Mutating a nanobody against a bacterial DUF503 domain-containing protein

Target, the DUF503 domain-containing protein: MVVAVLELTLTFYAESLKDKRSVVKRVLSRARSEFNVSAAEVDELDNPGGAVVAFSSVGSDRRYLEGQIMKLEEFVDRLEIAEIVDAHRELLNL

Starting nanobody, numbered sequentially rather than by an antibody scheme: QVQLVESGGGLVQAGGSLRLSCAASGITGRLVQMGWYRQAPGKERELVAGIIIGSGKTYYADSVKGRFTISRDNAKNTVYLQMNSLKPEDTAVYYCAANILAPKLKLYWGQGTQVTVSS

Modelled complex:
């Protein structure tokens, strides 16, 4: 069993923490609608200009999961909702 | 230790101009975003303008579009806010903010500079 994790550090503009939550929710919603992933904001919850989001998926094929998280990162970047300033990727054999 | 120092605030008549500066020092990671927030008495702190360091993309609150310009001097880790056609409604304490990745993202604040626009 392989678990893939993609963690993205995002910057963007929001007038308030409430507006930031809306920005982050849009990113997570768009990602979940296009990819079969679990998604959440995982850090920087009180930062109005940034967020850390994470995505995970499970499967049996490491190569497929690597391709999926590469496409997911590219998809988030193409949304032009937020700028990706850091990315961490991990595949775990369990 | 990261420090953000604002300067350029003061008293100005309506229709006038001011230029704010924010110098960042003590950065041990990667500066990824800088911006200006303001807080008027009895109001919540609001974003005024920002710049993403990598792309150079800028943002302005609707209330300041066409009047304010954010710019950056890459060599000095300094951002500027040119404030033109100032209105009494622009009266506030202006705060510089910086997002720095080291190794995790963290938001830093300056101590603020007072801008007062008289009628």
């Amino acid at each position: 069993m392989v678990v893939a994790v993609l963690e993205l550090t995002l910057t963007f503009y929001a007038e308030s923490l409430k507006d930031k939550r809306s920005v982050v929710k849009r990113v997570l919603s768009r990602a979940r609608s296009e990819f079969n992933v679990s998604a959440a904001e995982v850090d920087e919850l009180d930062n109005p200009g940034g967020a850390v989001v994470a995505f995970s998926s499970v499967g049996s094929d490491r190569r497929y999961l690597e391709g999926q998280i590469m496409k997911l990162e590219e998809f988030v970047d193409r949304l032009e909702i937020a700028e990706i300033v850091d990315a961490h990727r991990e595949l775990l054999n369990l | 230790q990261v420090q953000l120092v604002e300067s350029g605030g003061g008293l100005v008549q309506a229709g006038g101009s001011l230029r704010l500066s924010c110098a960042a020092s003590g950065i041990t990671g990667r500066l990824v975003q800088m911006g200006w927030y303001r807080q008027a008495p009895g109001k919540e702190r609001e974003l005024v303008a920002g710049i993403i360091i990598g792309s150079g993309k800028t943002y302005y609150a609707d209330s300041v579009k066409g009047r304010f310009t954010i710019s950056r001097d890459n060599a000095k880790n300094t951002v500027y806010l040119q404030m033109n056609s100032l209105k009494p409604e622009d009266t506030a304490v202006y705060y510089c903010a910086a997002n720095i990745l080291a190794p995790k993202l963290k938001l830093y604040w300056g101590q603020g500079t007072q801008v007062t626009v008289s009628s």

All structures and effects on binding here are a model's computed estimates, not measurements.

1. The binder's Gln33 (CDR1) touches target Thr11 and hydrogen-bonds to the Phe12 and Gly49 backbones, while its Ile52 (CDR2) lies against target Tyr13 and Glu83. Do Gln33 to Tyr and Ile52 to Lys make a stronger binder or a weaker one? Prediction: Neither, so the starting nanobody remains the working design. Tyr33 trades the glutamine's contacts for target Tyr13, and Lys52 forms a salt bridge with Glu83. Gains and losses may cancel.

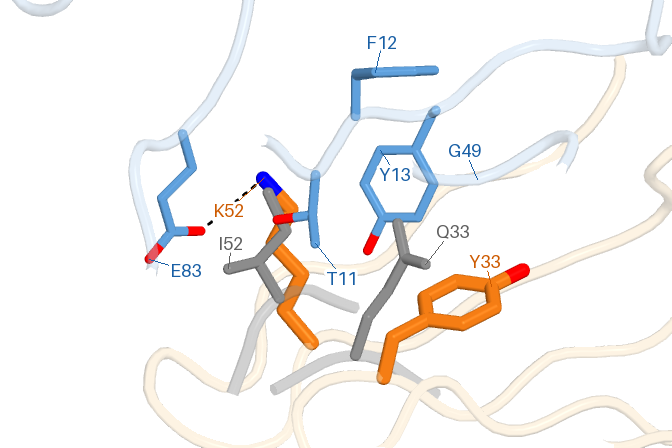
Gln33 to Tyr and Ile52 to Lys, with old side chains gray, new ones orange, and target Thr11, Phe12, Tyr13, Gly49 and Glu83 blue. Throughout, dashed lines are the polar contacts of just the one model drawn; the discussion ignores those that don't recur across predictions.

2. In CDR3, Asn99 hydrogen-bonds to target Asn47, and Leu105 nestles against target Thr9, Glu44 and Gly50. Is the binder worse after Asn99 to Val and Leu105 to Arg? Prediction: Yes, far worse. The candidate cannot be placed reliably on the target, and either mutation could be responsible.

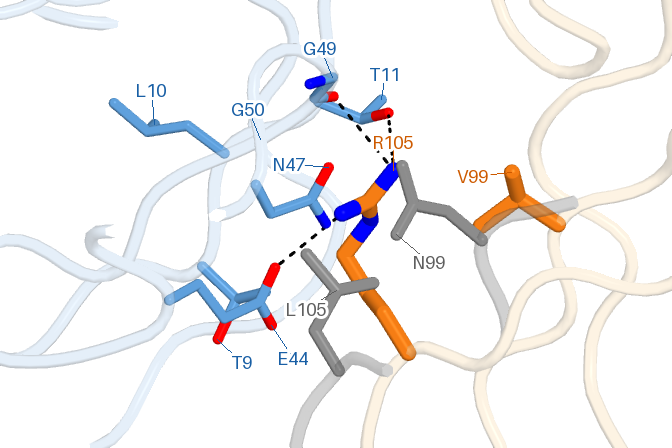
Asn99 to Val and Leu105 to Arg, near target Thr9, Glu44, Asn47 and Gly50.

3. Gly54 in CDR2 makes no lasting contact with the target. Would Gly54 to Arg hurt how the binder sticks? Prediction: No, likely no real effect. The arginine finds no steady partner either, although binder Leu105 picks up target Thr11.

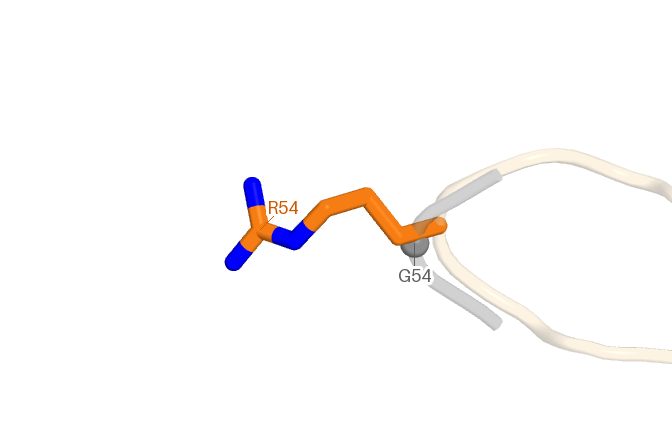
Gly54 to Arg, with no target residue close enough to draw.

4. Ala102 in CDR3 has no regular partner on the target. What does Ala102 to Gly do to affinity? Prediction: Leaves it alone. Glycine is equally unengaged, so the missing methyl group probably contributes little.

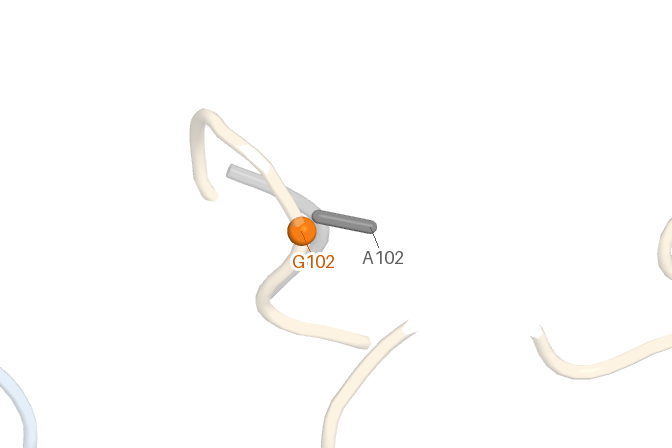
Ala102 to Gly, with no target residue nearby.

5. Pro103 in CDR3 only grazes target Asp86. Would Pro103 to Asp bind any differently from the working design? Prediction: No, essentially no differently. Asp103 makes no lasting contact, which may be why its charge is tolerated. Binder Gln33 and Ile52 gain interactions with target Thr11, without evident benefit.

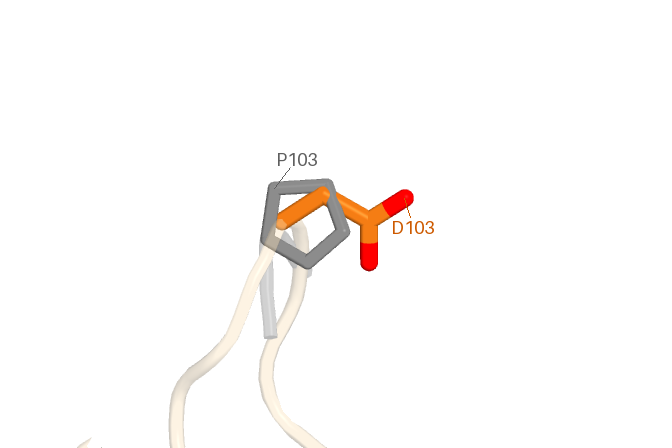
Pro103 to Asp, with no target residue in drawing range.

6. The binder's Arg30 (CDR1) hydrogen-bonds to the backbone of target Val85, as its Asn99 does to target Asn47. Is a candidate with Arg30 to Leu and Asn99 to His stronger or weaker? Prediction: Much weaker. No dependable bound arrangement emerges. Leucine's side chain cannot hydrogen-bond and histidine is bulkier than asparagine, so either change could be costly.

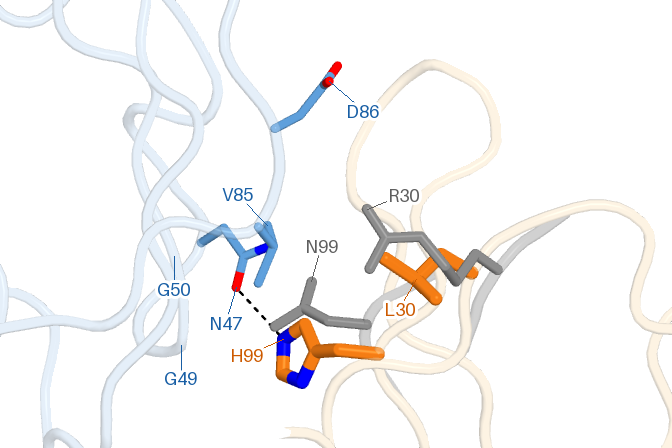
Arg30 to Leu and Asn99 to His, near target Asn47, Val85 and Asp86.

7. Lys57 in CDR2 makes a backbone hydrogen bond to target Tyr13. Is the binder worse after Lys57 to Val? Prediction: No, it binds about the same. Val57 loses steady contact with the target, suggesting that both the bond and the positive charge are dispensable.

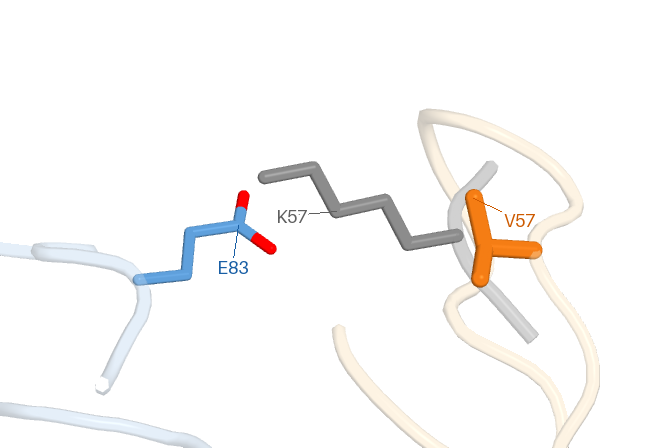
Lys57 to Val, near target Glu83.

8. Binder Gln33 engages target Thr11, Phe12 and Gly49, while binder Pro103 skims Asp86. Would Gln33 to Glu with Pro103 to Thr hurt binding? Prediction: Yes, it should hurt. Glu33 keeps only faint contacts, Thr103 has no steady ones, and binder Asp62 sits near the like-charged target Glu15. One plausible cause is that glutamate cannot donate hydrogen bonds to backbone carbonyls as glutamine can, and no new packing compensates.

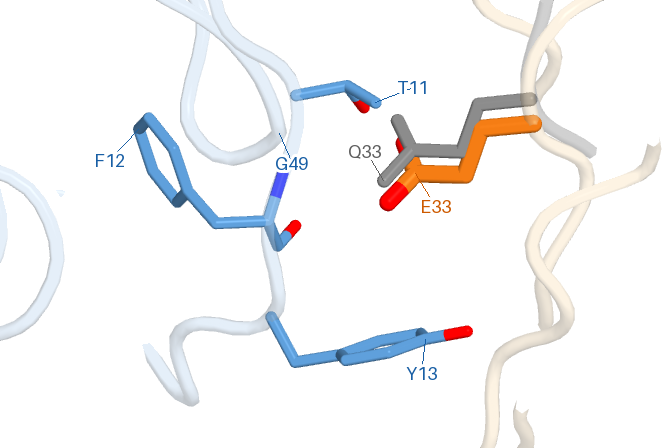
Gln33 to Glu, near target Thr11, Phe12, Tyr13 and Gly49.

9. Binder Ile52 meets target Tyr13 and Glu83, and Leu101 in CDR3 rests on target Asp86. What do Ile52 to Phe and Leu101 to Glu do to affinity? Prediction: Reduce it. Phe52 also reaches target Thr11 and Phe12 but drops its backbone bond to Tyr13, while binder Gln33 and Leu105 let go of Gly49 and Glu44, respectively. Glu101 puts negative charge beside Asp86, so repulsion may contribute.

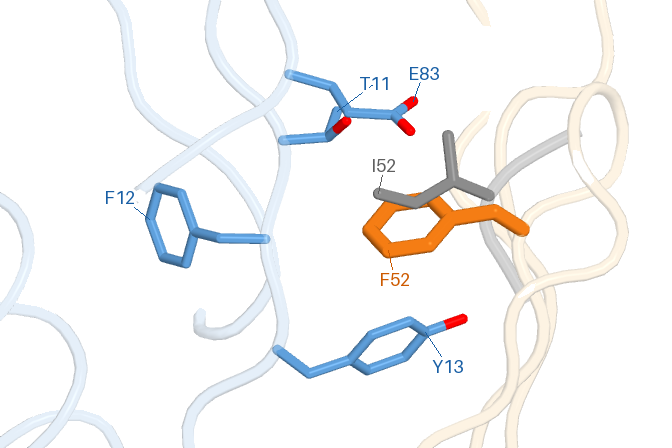
Ile52 to Phe, near target Thr11, Phe12, Tyr13 and Glu83.

10. In CDR3, Lys106 brushes target Glu44 and Asn47, and Leu107 leans on target Asn47 and Pro48. Would Lys106 to Ala with Leu107 to Ser bind any differently? Prediction: Yes, more weakly. Both small replacements make only glancing contact, although binder Trp109 now meets Pro48. Lost nonpolar packing could explain this, as could losing a positive charge near Glu44.

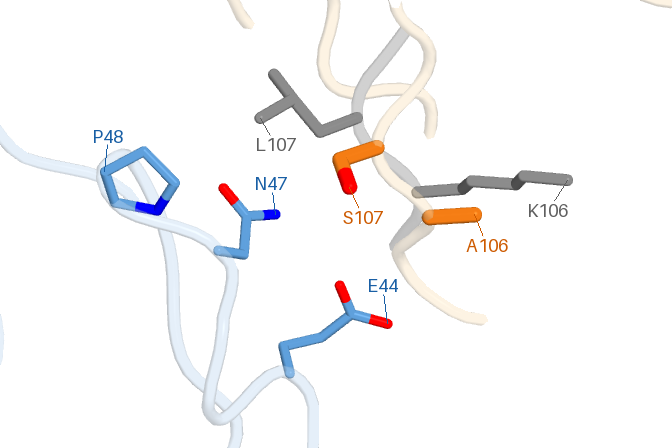
Lys106 to Ala and Leu107 to Ser, near target Glu44, Asn47 and Pro48.

11. Binder Leu105 sits among target Thr9, Glu44 and Gly50. Which better describes Leu105 to Gly, a stronger binder or a weaker one? Prediction: A far weaker one. The complex has no trustworthy geometry. Glycine removes the side chain and frees the backbone, so leucine probably anchors this loop.

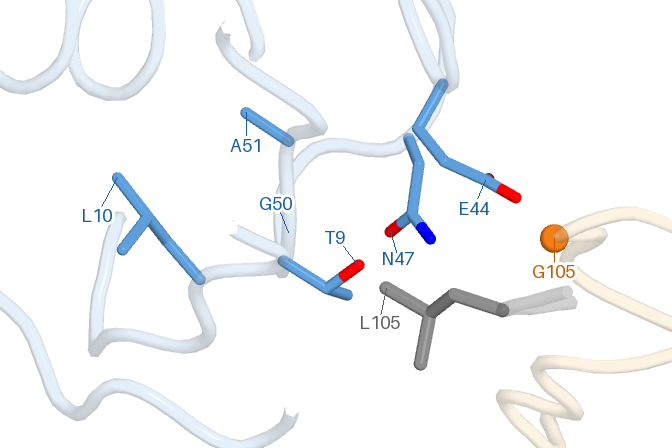
Leu105 to Gly, near target Thr9, Glu44 and Gly50.

12. Ile51 and Lys57 in CDR2 both make backbone hydrogen bonds to target Tyr13. Is the binder worse after Ile51 to Ala and Lys57 to Glu? Prediction: No, it binds better, and this becomes the working design. Both bonds persist and binder Gly50 adds its own to Tyr13, while binder Gln33 loses target Gly49. The added bond may help, but the contacts do not reveal which mutation matters.

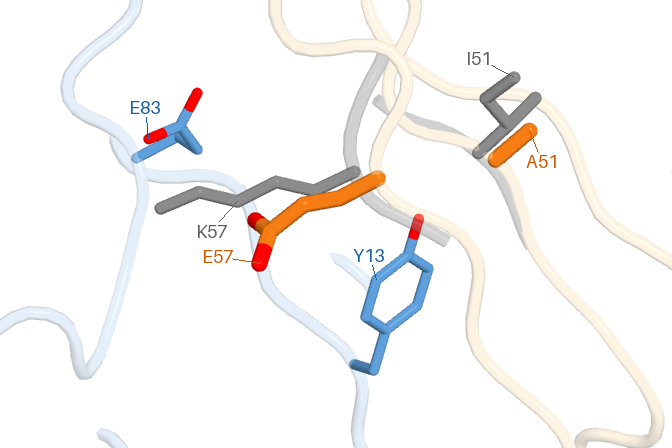
Ile51 to Ala and Lys57 to Glu, near target Tyr13 and Glu83.

13. Binder Ala51 bonds through its backbone to target Tyr13, and binder Leu107 covers Asn47 and Pro48. Would Ala51 to Ile with Leu107 to Val hurt binding? Prediction: No, it should help, and both are carried forward. Ile51 keeps the bond and Val107 keeps Asn47, while binder Leu105 gains target Thr11. The Gly50 bond disappears, so neither it nor Ala51 seems necessary. Valine may fit more comfortably, but its effect is not isolated.

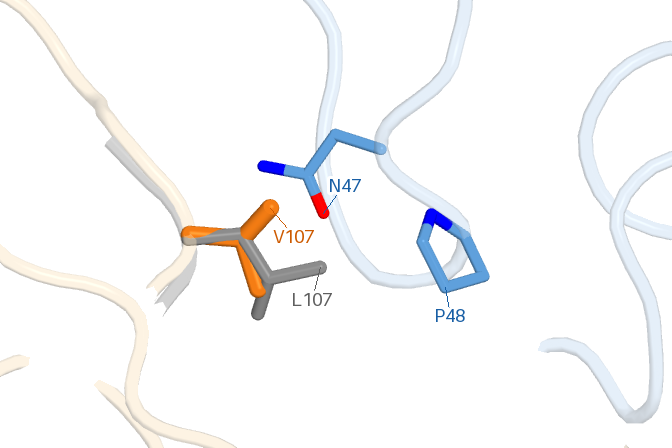
Leu107 to Val, near target Asn47 and Pro48.

14. The binder's Gly50 (CDR2) just reaches target Tyr13, and its Leu101 lies on target Asp86. What do Gly50 to Arg and Leu101 to Asp do to affinity? Prediction: Reduce it sharply. No convincing complex forms. Crowding near Tyr13 and repulsion from Asp86 are both possible causes.

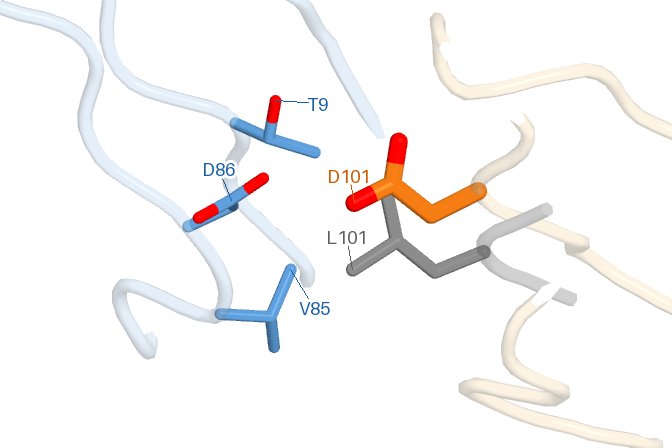
Leu101 to Asp, near target Thr9, Val85 and Asp86.

15. Binder Ile52 now engages target Tyr13 through packing and a backbone hydrogen bond. Would Ile52 to Met bind any differently? Prediction: Yes, more strongly, and it joins the working design. Met52 keeps both interactions and extends to target Thr11 and Phe12, though binder Leu105 gives up Thr11. The flexible, unbranched side chain probably covers this surface without disturbing the backbone bond that Phe52 loses.

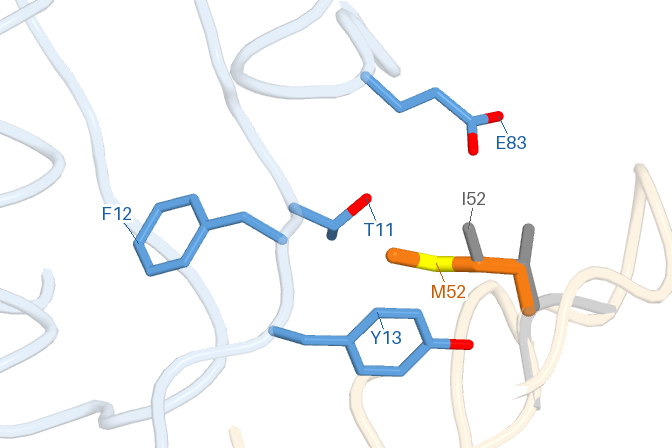
Ile52 to Met, near target Thr11, Phe12, Tyr13 and Glu83.

16. Binder Leu101 and Val107 contact target Asp86 and Asn47, respectively. Do Leu101 to His and Val107 to Phe give a stronger binder or a weaker one? Prediction: A weaker one. His101 retains Asp86, Phe107 spans Asn47 and Pro48, and binder Lys104 gains a salt bridge with target Asp43. However, framework Tyr37 and Trp109 both lose Pro48, perhaps displaced by the phenyl ring.

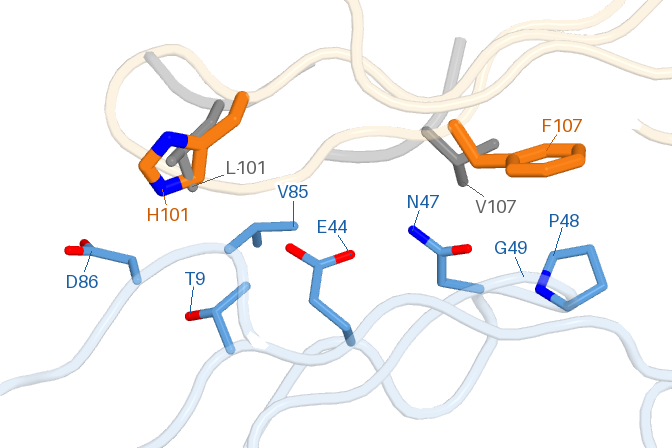
Leu101 to His and Val107 to Phe, near target Asn47, Pro48 and Asp86.

17. Binder Met52 spans target Thr11, Phe12 and Tyr13, while binder Pro103 grazes Asp86. Is the binder worse after Met52 to Leu and Pro103 to Asp? Prediction: Yes, much worse. Leu52 holds only Tyr13, Asp103 has no steady partner, and binder Leu105 loses target Glu44, although the Lys104 salt bridge appears again. Asp103 alone is tolerated in candidate 5, which points to leucine's shorter reach, though the background differs.

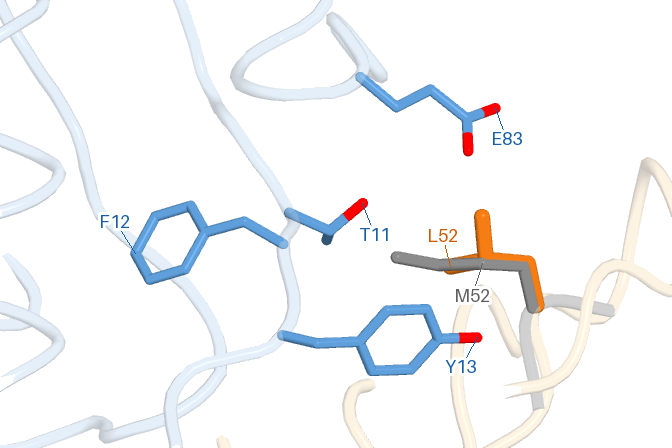
Met52 to Leu, near target Thr11, Phe12, Tyr13 and Glu83.

18. Binder Leu105 still rests against target Thr9, Glu44 and Gly50. Would Leu105 to Arg alone hurt binding? Prediction: Yes, severely. The binder has no reliable placement. Despite the acidic Glu44 nearby, a long, charged side chain apparently cannot replace leucine's packing.

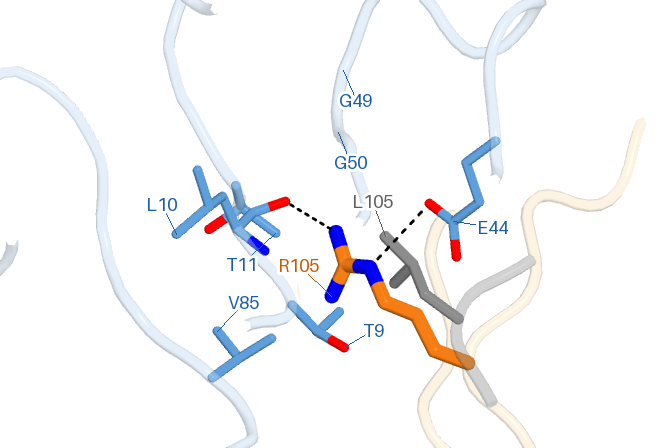
Leu105 to Arg, near target Thr9, Glu44 and Gly50.

The best design is candidate 15, which carries Ile52 to Met, Lys57 to Glu and Leu107 to Val and is predicted to bind far better than the start.

Final sequence: QVQLVESGGGLVQAGGSLRLSCAASGITGRLVQMGWYRQAPGKERELVAGIMIGSGETYYADSVKGRFTISRDNAKNTVYLQMNSLKPEDTAVYYCAANILAPKLKVYWGQGTQVTVSS

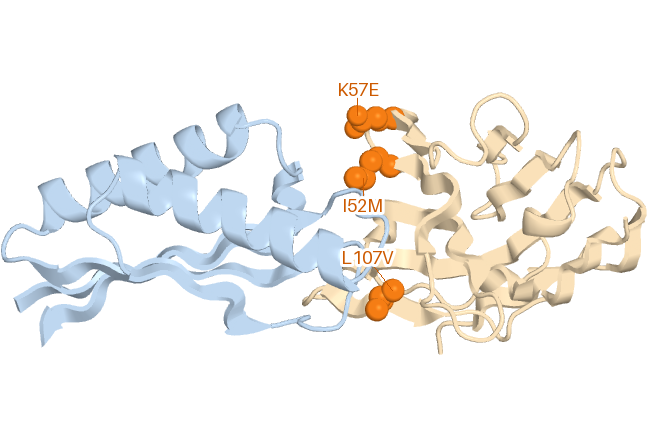
The final complex, with the target pale blue, the binder pale orange and side chains that differ from the start as orange spheres.

The predictions favor a binder that surrounds target Tyr13, using the backbone at positions 51, 52 and 57 and the side chains of framework Leu47 and Tyr59. They favor flexible methionine at 52, reaching target Thr11 and Phe12, and leucine at 105, against Thr9, Glu44 and Gly50. Single mutations support both choices.

Paired mutations give less certain support for Glu57, for compact, nonpolar valine at 107 beside target Asn47, and for keeping Leu101 and the hydrogen-bonding Arg30, Gln33 and Asn99. The single changes at binder positions 54, 102 and 103 offer no predicted gain. The predictions most clearly disfavor glycine or arginine at 105 and, more tentatively, acids at 33 or 101, arginine at 50, leucine at 52, and serine or phenylalanine at 107.